Client: A serine on a target helix sits at the centre of this site, ringed by binder side chains. The target is a PadR family transcriptional regulator from Haloarculaceae, and the design is a 72-residue minibinder.

Target sequence: MGFDKIDEFLRKKGAVEVIVEIGSGSATYQNINEAVLASSSTVSNRLNEAVQNELIEVTHRPTDYGTQKRYTLTDSGKRIYDWVLDIDLEKKIRELRRVQRDRDNKMDQLLDYVNRDTVLLKTYSGPERRLSDEELKRMSDHHHSGETAPDEMWEQRRHDNLHAALIRRDSDKDDS

Starting binder: SPLSEAEKAALLYELMQEVYVQLLDVVRKGGSEDDYHAVFMSFYQAADKNGIEVSEEDLERVERLERIARAA

This is the structural model for those sequences.
């Protein structure tokens, strides 16, 4: 049933934070995404999961530019939010958010110094580890050409779903 | 009938390719955060429809694709 899923959901990164933000009055994706310290894709998935667990629901509000998607707590979501308040978990979440934002601001200041220092520019690393370089290269090449080179591999027998999936998932073999 | 685990893995890879293409289109048109949200919701709903559980590891891959797309 859905109750086992709710426990699993609440343990995930960003899950309780999304509920807290909606319970405190944020209704649009943009406001929720700005407040929750997780990636846009993570926040989106938590919203999708929260809807599936019937903790939140989507409504649409007419605007001058069409309809605006809005999120509200269901009765079940309100019960969880009330328990979060009862144990002071909301306070701890907001304290953590404040500290993490301060840390991020300090990191931006550090990176600003680094980016202004020409001696250090060559030592600056790129972003965090990505998908394997081969996987990303394949995706980038196909986007540029408009061609379907992954689709070629994908639709042809050498791509047999099993073999292709196993080969493409192996990020531990990054030699580049 | 339900997809095999191998078929699910292959479909998930295909969905991630589509996510990346759609994210690049959002970046190119100067789209809003709601446009990014729509891309992610389409991906998660397609996975759900096919019985694919998006693991936290898979989510990290989507996060990397998002960072790369936004930097392009």
């Amino acid at each position: 049933m859905g109750f086992d899923k709710i426990d699993e959901f609440l343990r995930k990164k960003g899950a309780v934070e999304v509920i807290v933000e909606i319970g405190s009055g944020s209704a649009t994706y943009q406001n929720i995404n700005e407040a929750v310290l997780a990636s846009s894709s993570t926040v989106s998935n938590r919203l999708n999961e929260a809807v599936q667990n019937e903790l939140i629901e989507v409504t649409h509000r007419p605007t001058d530019y069409g309809t605006q998607k809005r999120y509200t707590l269901t009765d079940s979501g309100k019960r969880i939010y009330d328990w979060v308040l009862d144990i002071d978990l909301e306070k701890k979440i907001r304290e953590l958010r404040r500290v993490q934002r301060d840390r991020d601001n300090k990191m931006d200041q550090l990176l600003d110094y680094v980016n202004r220092d020409t001696v250090l520019l060559k030592t600056y690393s790129g972003p965090e580890r990505r998908l394997s370089d081969e996987e990303l290269k394949r995706m980038s090449d196909h986007h540029h050409s408009g061609e379907t080179a992954p689709d070629e591999m994908w639709e042809q027998r050498r791509h047999d779903n099993l073999h292709a999936a196993l080969i493409r998932r192996d990020s531990d073999k990054d030699d580049s | 009938s339900p997809l095999s685990e191998a078929e699910k893995a292959a479909l998930l890879y295909e969905l991630m390719q589509e996510v990346y293409v759609q994210l690049l289109d959002v970046v190119r048109k100067g789209g809003s955060e709601d446009d990014y949200h729509a891309v992610f919701m389409s991906f998660y709903q397609a996975a759900d429809k096919n019985g694919i559980e998006v693991s936290e590891e898979d989510l990290e891959r989507v996060e990397r694709l998002e960072r790369i797309a936004r930097a392009a």

How do they meet?

Consultant: That serine is target S44, covered by H37, F40, M41 and Y44 of binder helix 2. Binder helix 3 reaches target S39 through T42, R46, and R129 through L131. Every structure and binding effect here is computed; none is measured.

Client: The first round is E63G. Binder E63, in helix 3, hydrogen-bonds to target S39 and T42 and rests against S39. What happens?

Consultant: Predicted affinity is about unchanged, so the starting design remains the parent, the best design so far. The binder adopts a different pose, with the G63 backbone bonding to target S41. That rearrangement may compensate for the missing side chain.

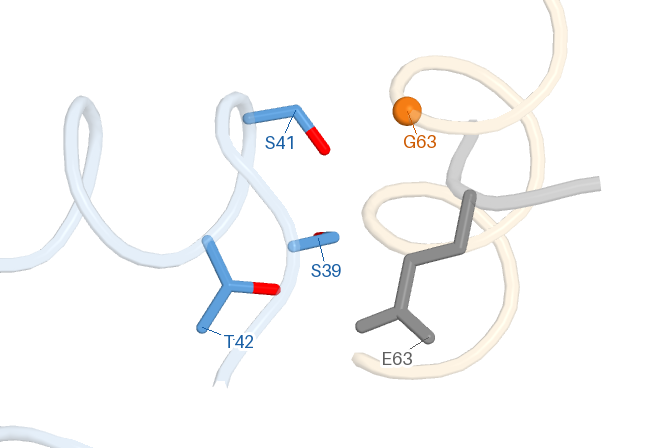
Binder E63G with target S39, S41 and T42, showing the old side chain in gray, the new residue in orange and target residues in blue. In every panel, a dashed line is a polar contact in that particular model; the discussion ignores those that don't recur across predictions.

Client: What about A38D+I68E? Neither binder A38 in helix 2 nor I68 in helix 3 has a lasting target contact.

Consultant: The pair is superior by the score and becomes the parent. The pose shifts, D38 grazes target K69, and E68 finds no consistent partner. Added negative charge may suit nearby basic target residues, but this round cannot separate the edits.

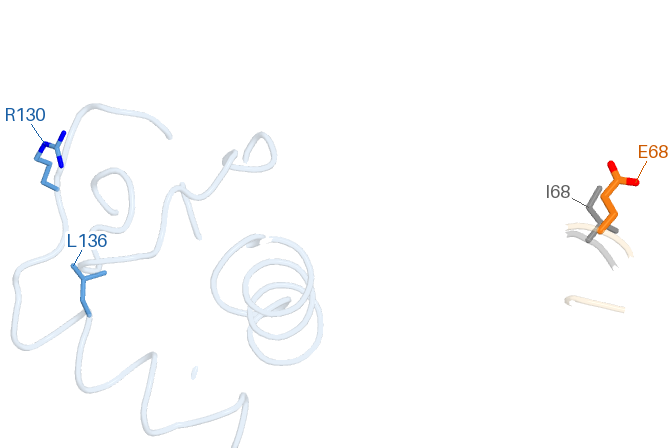
Binder I68E with target R130 and L136.

Client: Next is H37V+L59K. Binder H37 lies against target Y29 and S44 and hydrogen-bonds to S44 and Y71. Binder L59, in helix 3, touches target T42.

Consultant: Predicted affinity decreases sharply, and the parent stays. No reliable binding arrangement emerges, so there are no new contacts to read. Valine cannot supply histidine's side-chain hydrogen bonds, and lysine puts charge at a packing position; either could be responsible.

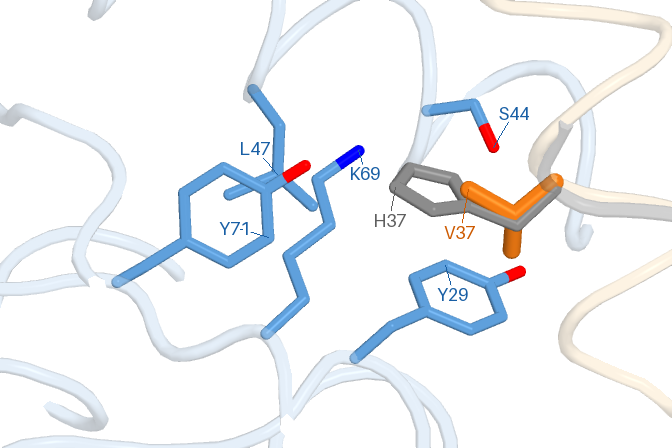
Binder H37V, laid onto the parent's pose, with target Y29, S44, L47, K69 and Y71.

Client: And L59R+E66K? Binder L59 touches target T42, while binder E66, also in helix 3, sits against target S40 and hydrogen-bonds to S40 and S41.

Consultant: This is expected to hurt greatly and is dropped. The binder cannot be placed with confidence. Both edits add positive charge, which may be unwelcome on a surface carrying target R46, though neither is tested alone.

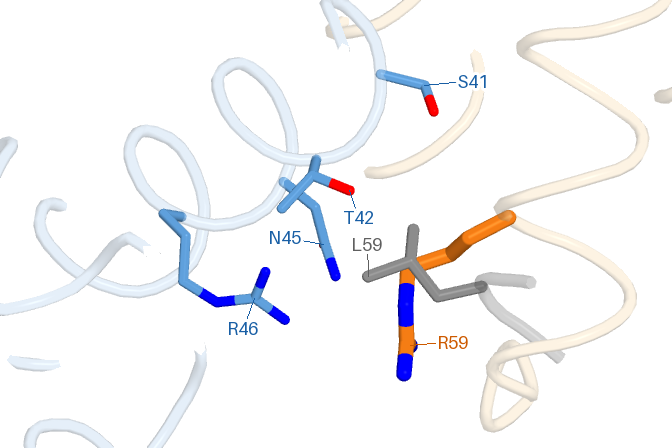
Binder L59R with target S41, T42, N45 and R46.

Client: How does H37I fare, replacing the histidine that meets target Y29, S44 and Y71?

Consultant: By the score it is far inferior, so H37 stays. This edit alone leaves the binder without a dependable pose. Isoleucine offers hydrophobic bulk, but the site probably needs the flat ring, its hydrogen bonds, or both.

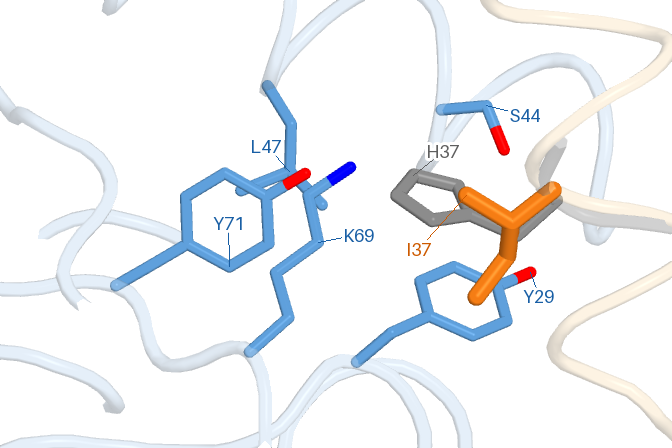
Binder H37I, laid onto the parent's pose, with target Y29, S44, L47, K69 and Y71.

Client: H37M+D48Q changes that same histidine along with binder D48, which hydrogen-bonds from helix 2 to target N48.

Consultant: There is a large decrease in predicted affinity, and the parent is retained. The docking is too uncertain to interpret. Methionine is flexible but also lacks the polar ring, which fits the other H37 variants. The share due to D48Q is unknown.

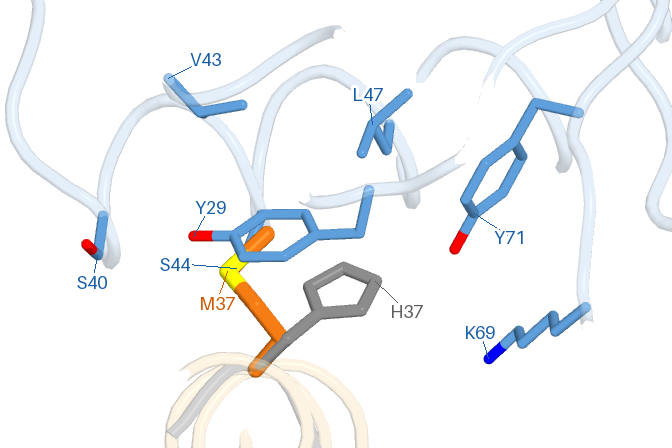
Binder H37M, laid onto the parent's pose, with target Y29, S40, V43, S44, L47, K69 and Y71.

Client: What of E33R+E66L? In the parent, binder E33 in helix 2 hydrogen-bonds to target S40, and binder E66 to target S40 and S41.

Consultant: Together they are expected to hurt badly, and neither is kept. No trustworthy pose is found. Removing both carboxylates plausibly deprives those serines of partners, and the binder again becomes more positive.

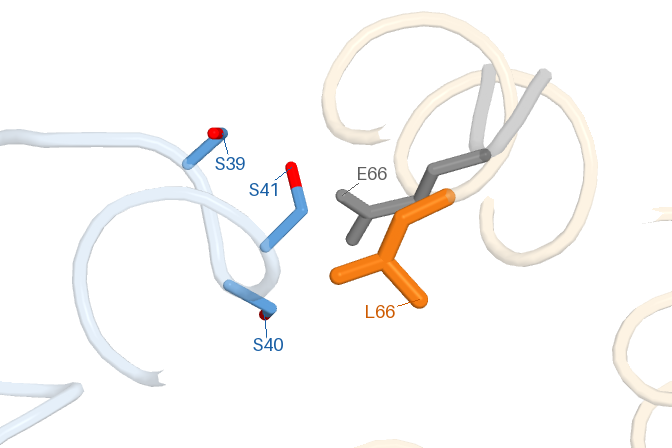
Binder E66L, laid onto the parent's pose, with target S39, S40 and S41.

Client: The next round is D48N alone, at the binder aspartate that bonds to target N48.

Consultant: Predicted affinity increases, making this the parent. Binder N48 hydrogen-bonds to both target N48 and Q52, although binder E66 loses its bond to target S40. The neutral amide can donate as well as accept hydrogen bonds, and may sit more comfortably near acidic target E49.

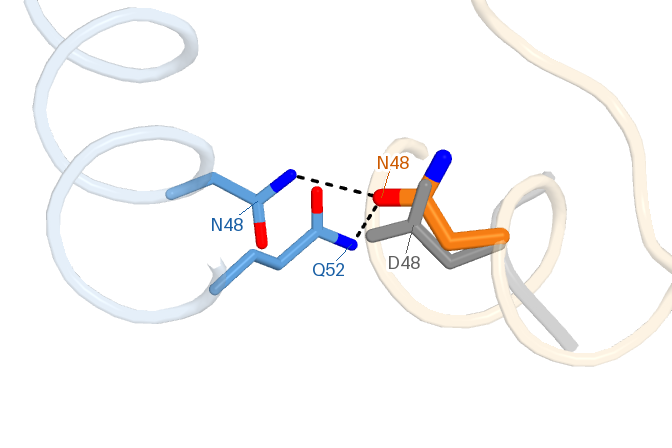
Binder D48N with target N48 and Q52.

Client: And V21P? Binder V21 sits in helix 1, without a persistent target contact.

Consultant: It is expected to help and is carried forward. P21 also stays off the target, but contacts change elsewhere. Binder loop residue E53 gains a salt bridge to target K12 while approaching like-charged target E49, and the binder L59 backbone bonds to target S41. Binder E56 moves clear of target E49, and binder E63 loses its bond to target S39. Proline may bend helix 1 and adjust the fold, but that is only an inference.

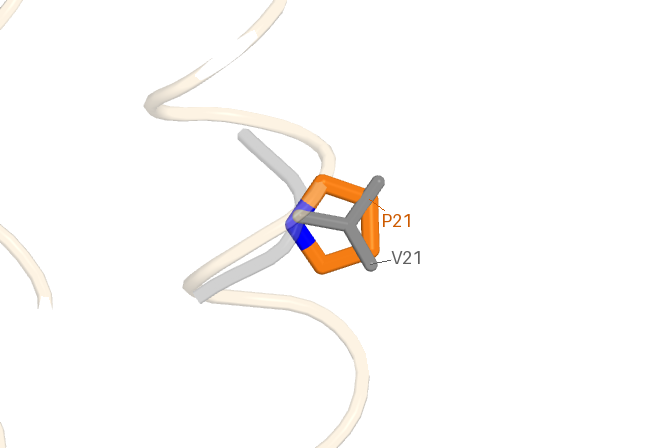
Binder V21P, with no target residue close enough to be drawn.

Client: What does M41Q do? Binder M41 nestles against target S44 and N48.

Consultant: The variant is inferior by the score, so methionine remains. Q41 hydrogen-bonds to the side chain and backbone of target S44, while the bridge from binder E53 to target K12 disappears. The new bonds apparently do not repay the lost nonpolar packing and salt bridge.

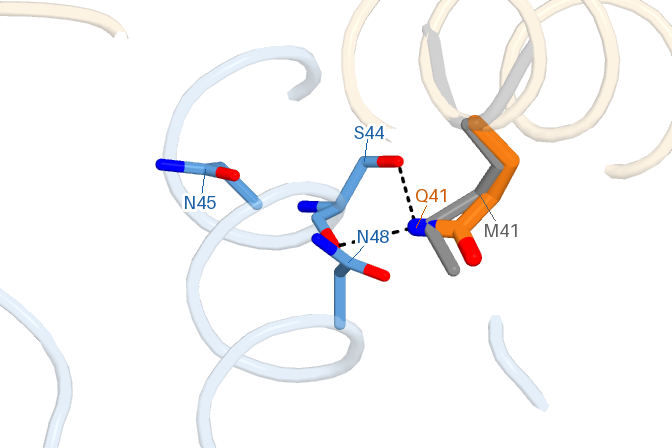
Binder M41Q, with the old binder laid onto the new pose, beside target S44, N45 and N48.

Client: Now D38A+E63D. Binder D38 only brushes target K69, and binder E63 rests on target S39.

Consultant: This pair increases predicted affinity and becomes the parent. A38 has no regular partner, and D63 still rests on target S39. The contacts do not explain the gain, though the aspartate at 38 is evidently dispensable here.

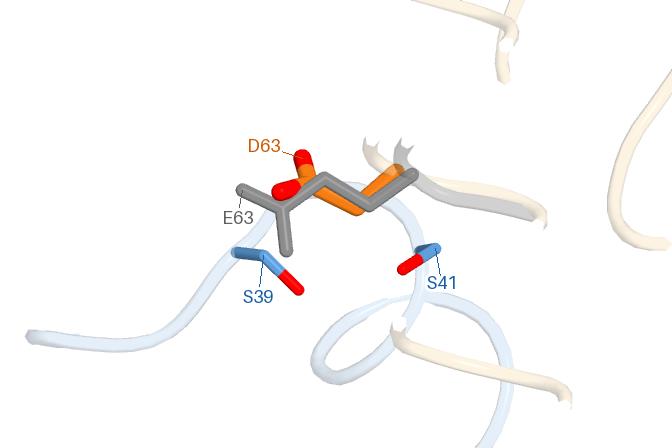
Binder E63D with target S39 and S41.

Client: How about R61E+D63E? Binder R61, in helix 3, has no stable target contact in this parent, and D63 touches target S39.

Consultant: By the score the result is much inferior, and it is set aside. E61 stays free of the target and E63 still touches S39, but binder E53 leaves both target K12 and E49. The longer acid may fit less well, or the charge reversal may disturb the binder; the pair cannot tell us which.

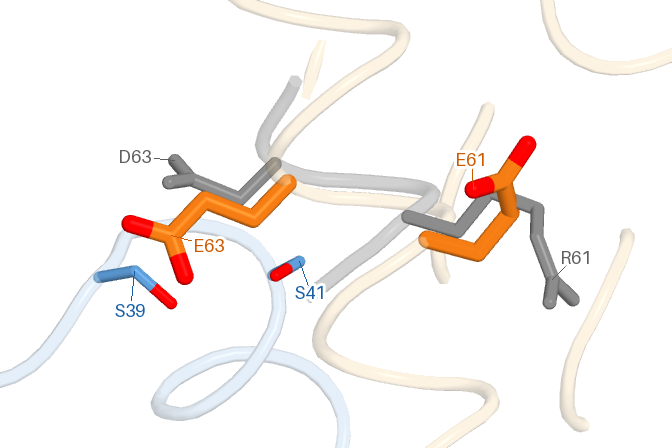
Binder D63E+R61E with target S39 and S41.

Client: Then M41N, at the methionine lying against target S44 and N48?

Consultant: Predicted affinity decreases steeply, leaving the parent in place. No convincing pose remains. Both amides tried here fare poorly, the shorter one more so, suggesting that this position needs reach and nonpolar surface.

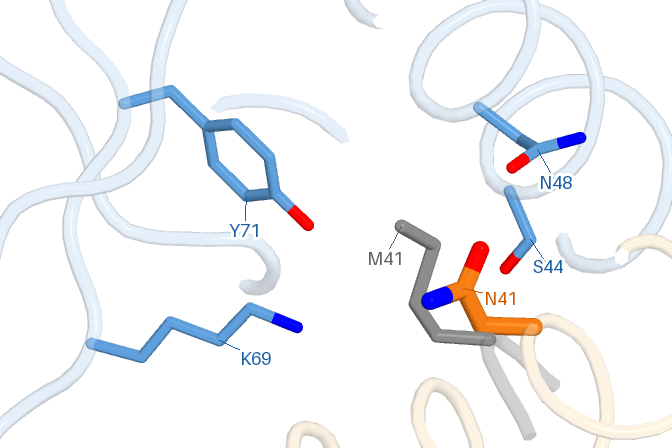
Binder M41N with target S44, N48, K69 and Y71.

Client: What happens with N48D? Binder N48 currently hydrogen-bonds to target N48 and Q52.

Consultant: The reversal is expected to hurt substantially, so asparagine stays. D48 keeps both partners, and binder Y44 gains packing against target S41. However, binder E33 loses its packing against target Y29, and binder E53 leaves target K12 and E49. Since the local bonds survive, charge is the likelier reason that asparagine is preferred in both comparisons.

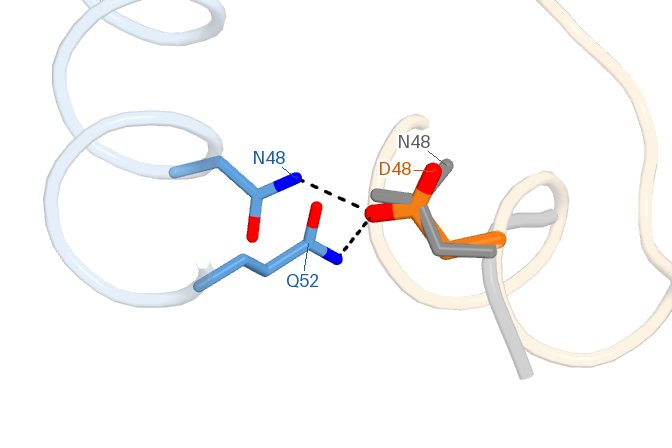
Binder N48D with target N48 and Q52.

Client: And K29R, where binder K29 in helix 1 makes no sustained target contact?

Consultant: The two are about level by the score, and the parent is unchanged. R29 does not engage the target either. Keeping the same charge outside the interface probably alters little.

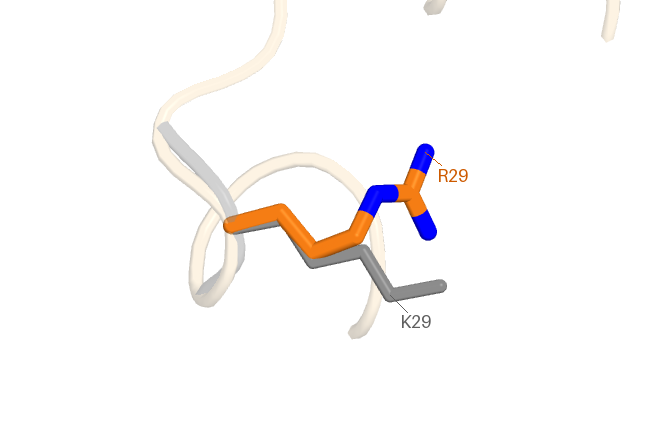
Binder K29R, with the old binder laid onto the new pose and no target residue close enough to be drawn.

Client: What about E56P? Binder E56, in helix 3, forms a salt bridge with target R46.

Consultant: Predicted affinity decreases greatly, and the edit is discarded. P56 has no lasting target contact. Binder Y44 gains packing on target S41, and binder D63 trades packing against target S39 for hydrogen bonds to S39 and S41. The lost salt bridge is the likely cost, though proline may also distort the backbone.

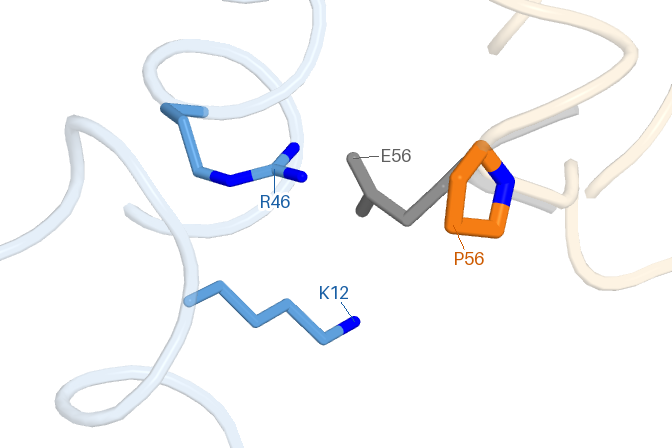
Binder E56P with target K12 and R46.

Client: Which design comes out best overall?

Consultant: The one carrying V21P+D48N+E63D+I68E. It is far superior to the start by the score, and its interface is predicted with confidence.

Final binder: SPLSEAEKAALLYELMQEVYPQLLDVVRKGGSEDDYHAVFMSFYQAANKNGIEVSEEDLERVDRLEREARAA

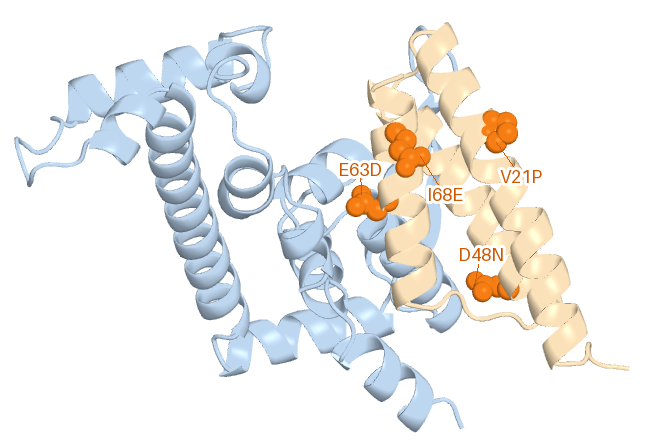
The whole final complex, with the target in pale blue, the binder in pale orange and side chains that differ from the start as orange spheres.

Client: So what does this target want from a binder?

Consultant: The predictions favor a helix covering target S44, with histidine at binder position 37 reaching target Y29 and Y71, a long nonpolar side chain at 41, and neutral asparagine at 48 facing target N48 and Q52. Binder F40 and Y44 add aromatic packing, though neither is varied.

Around that core, they favor acids at binder 53 and 56, paired with target K12 and R46, and tentatively aspartate at 63 against target S39. Binder P21 appears to help indirectly, while E68 is never tested alone. They disfavor aliphatic residues at binder 37, amides at 41, aspartate at 48, proline at 56, and paired edits that add positive charge facing the target's S40 to T42 stretch.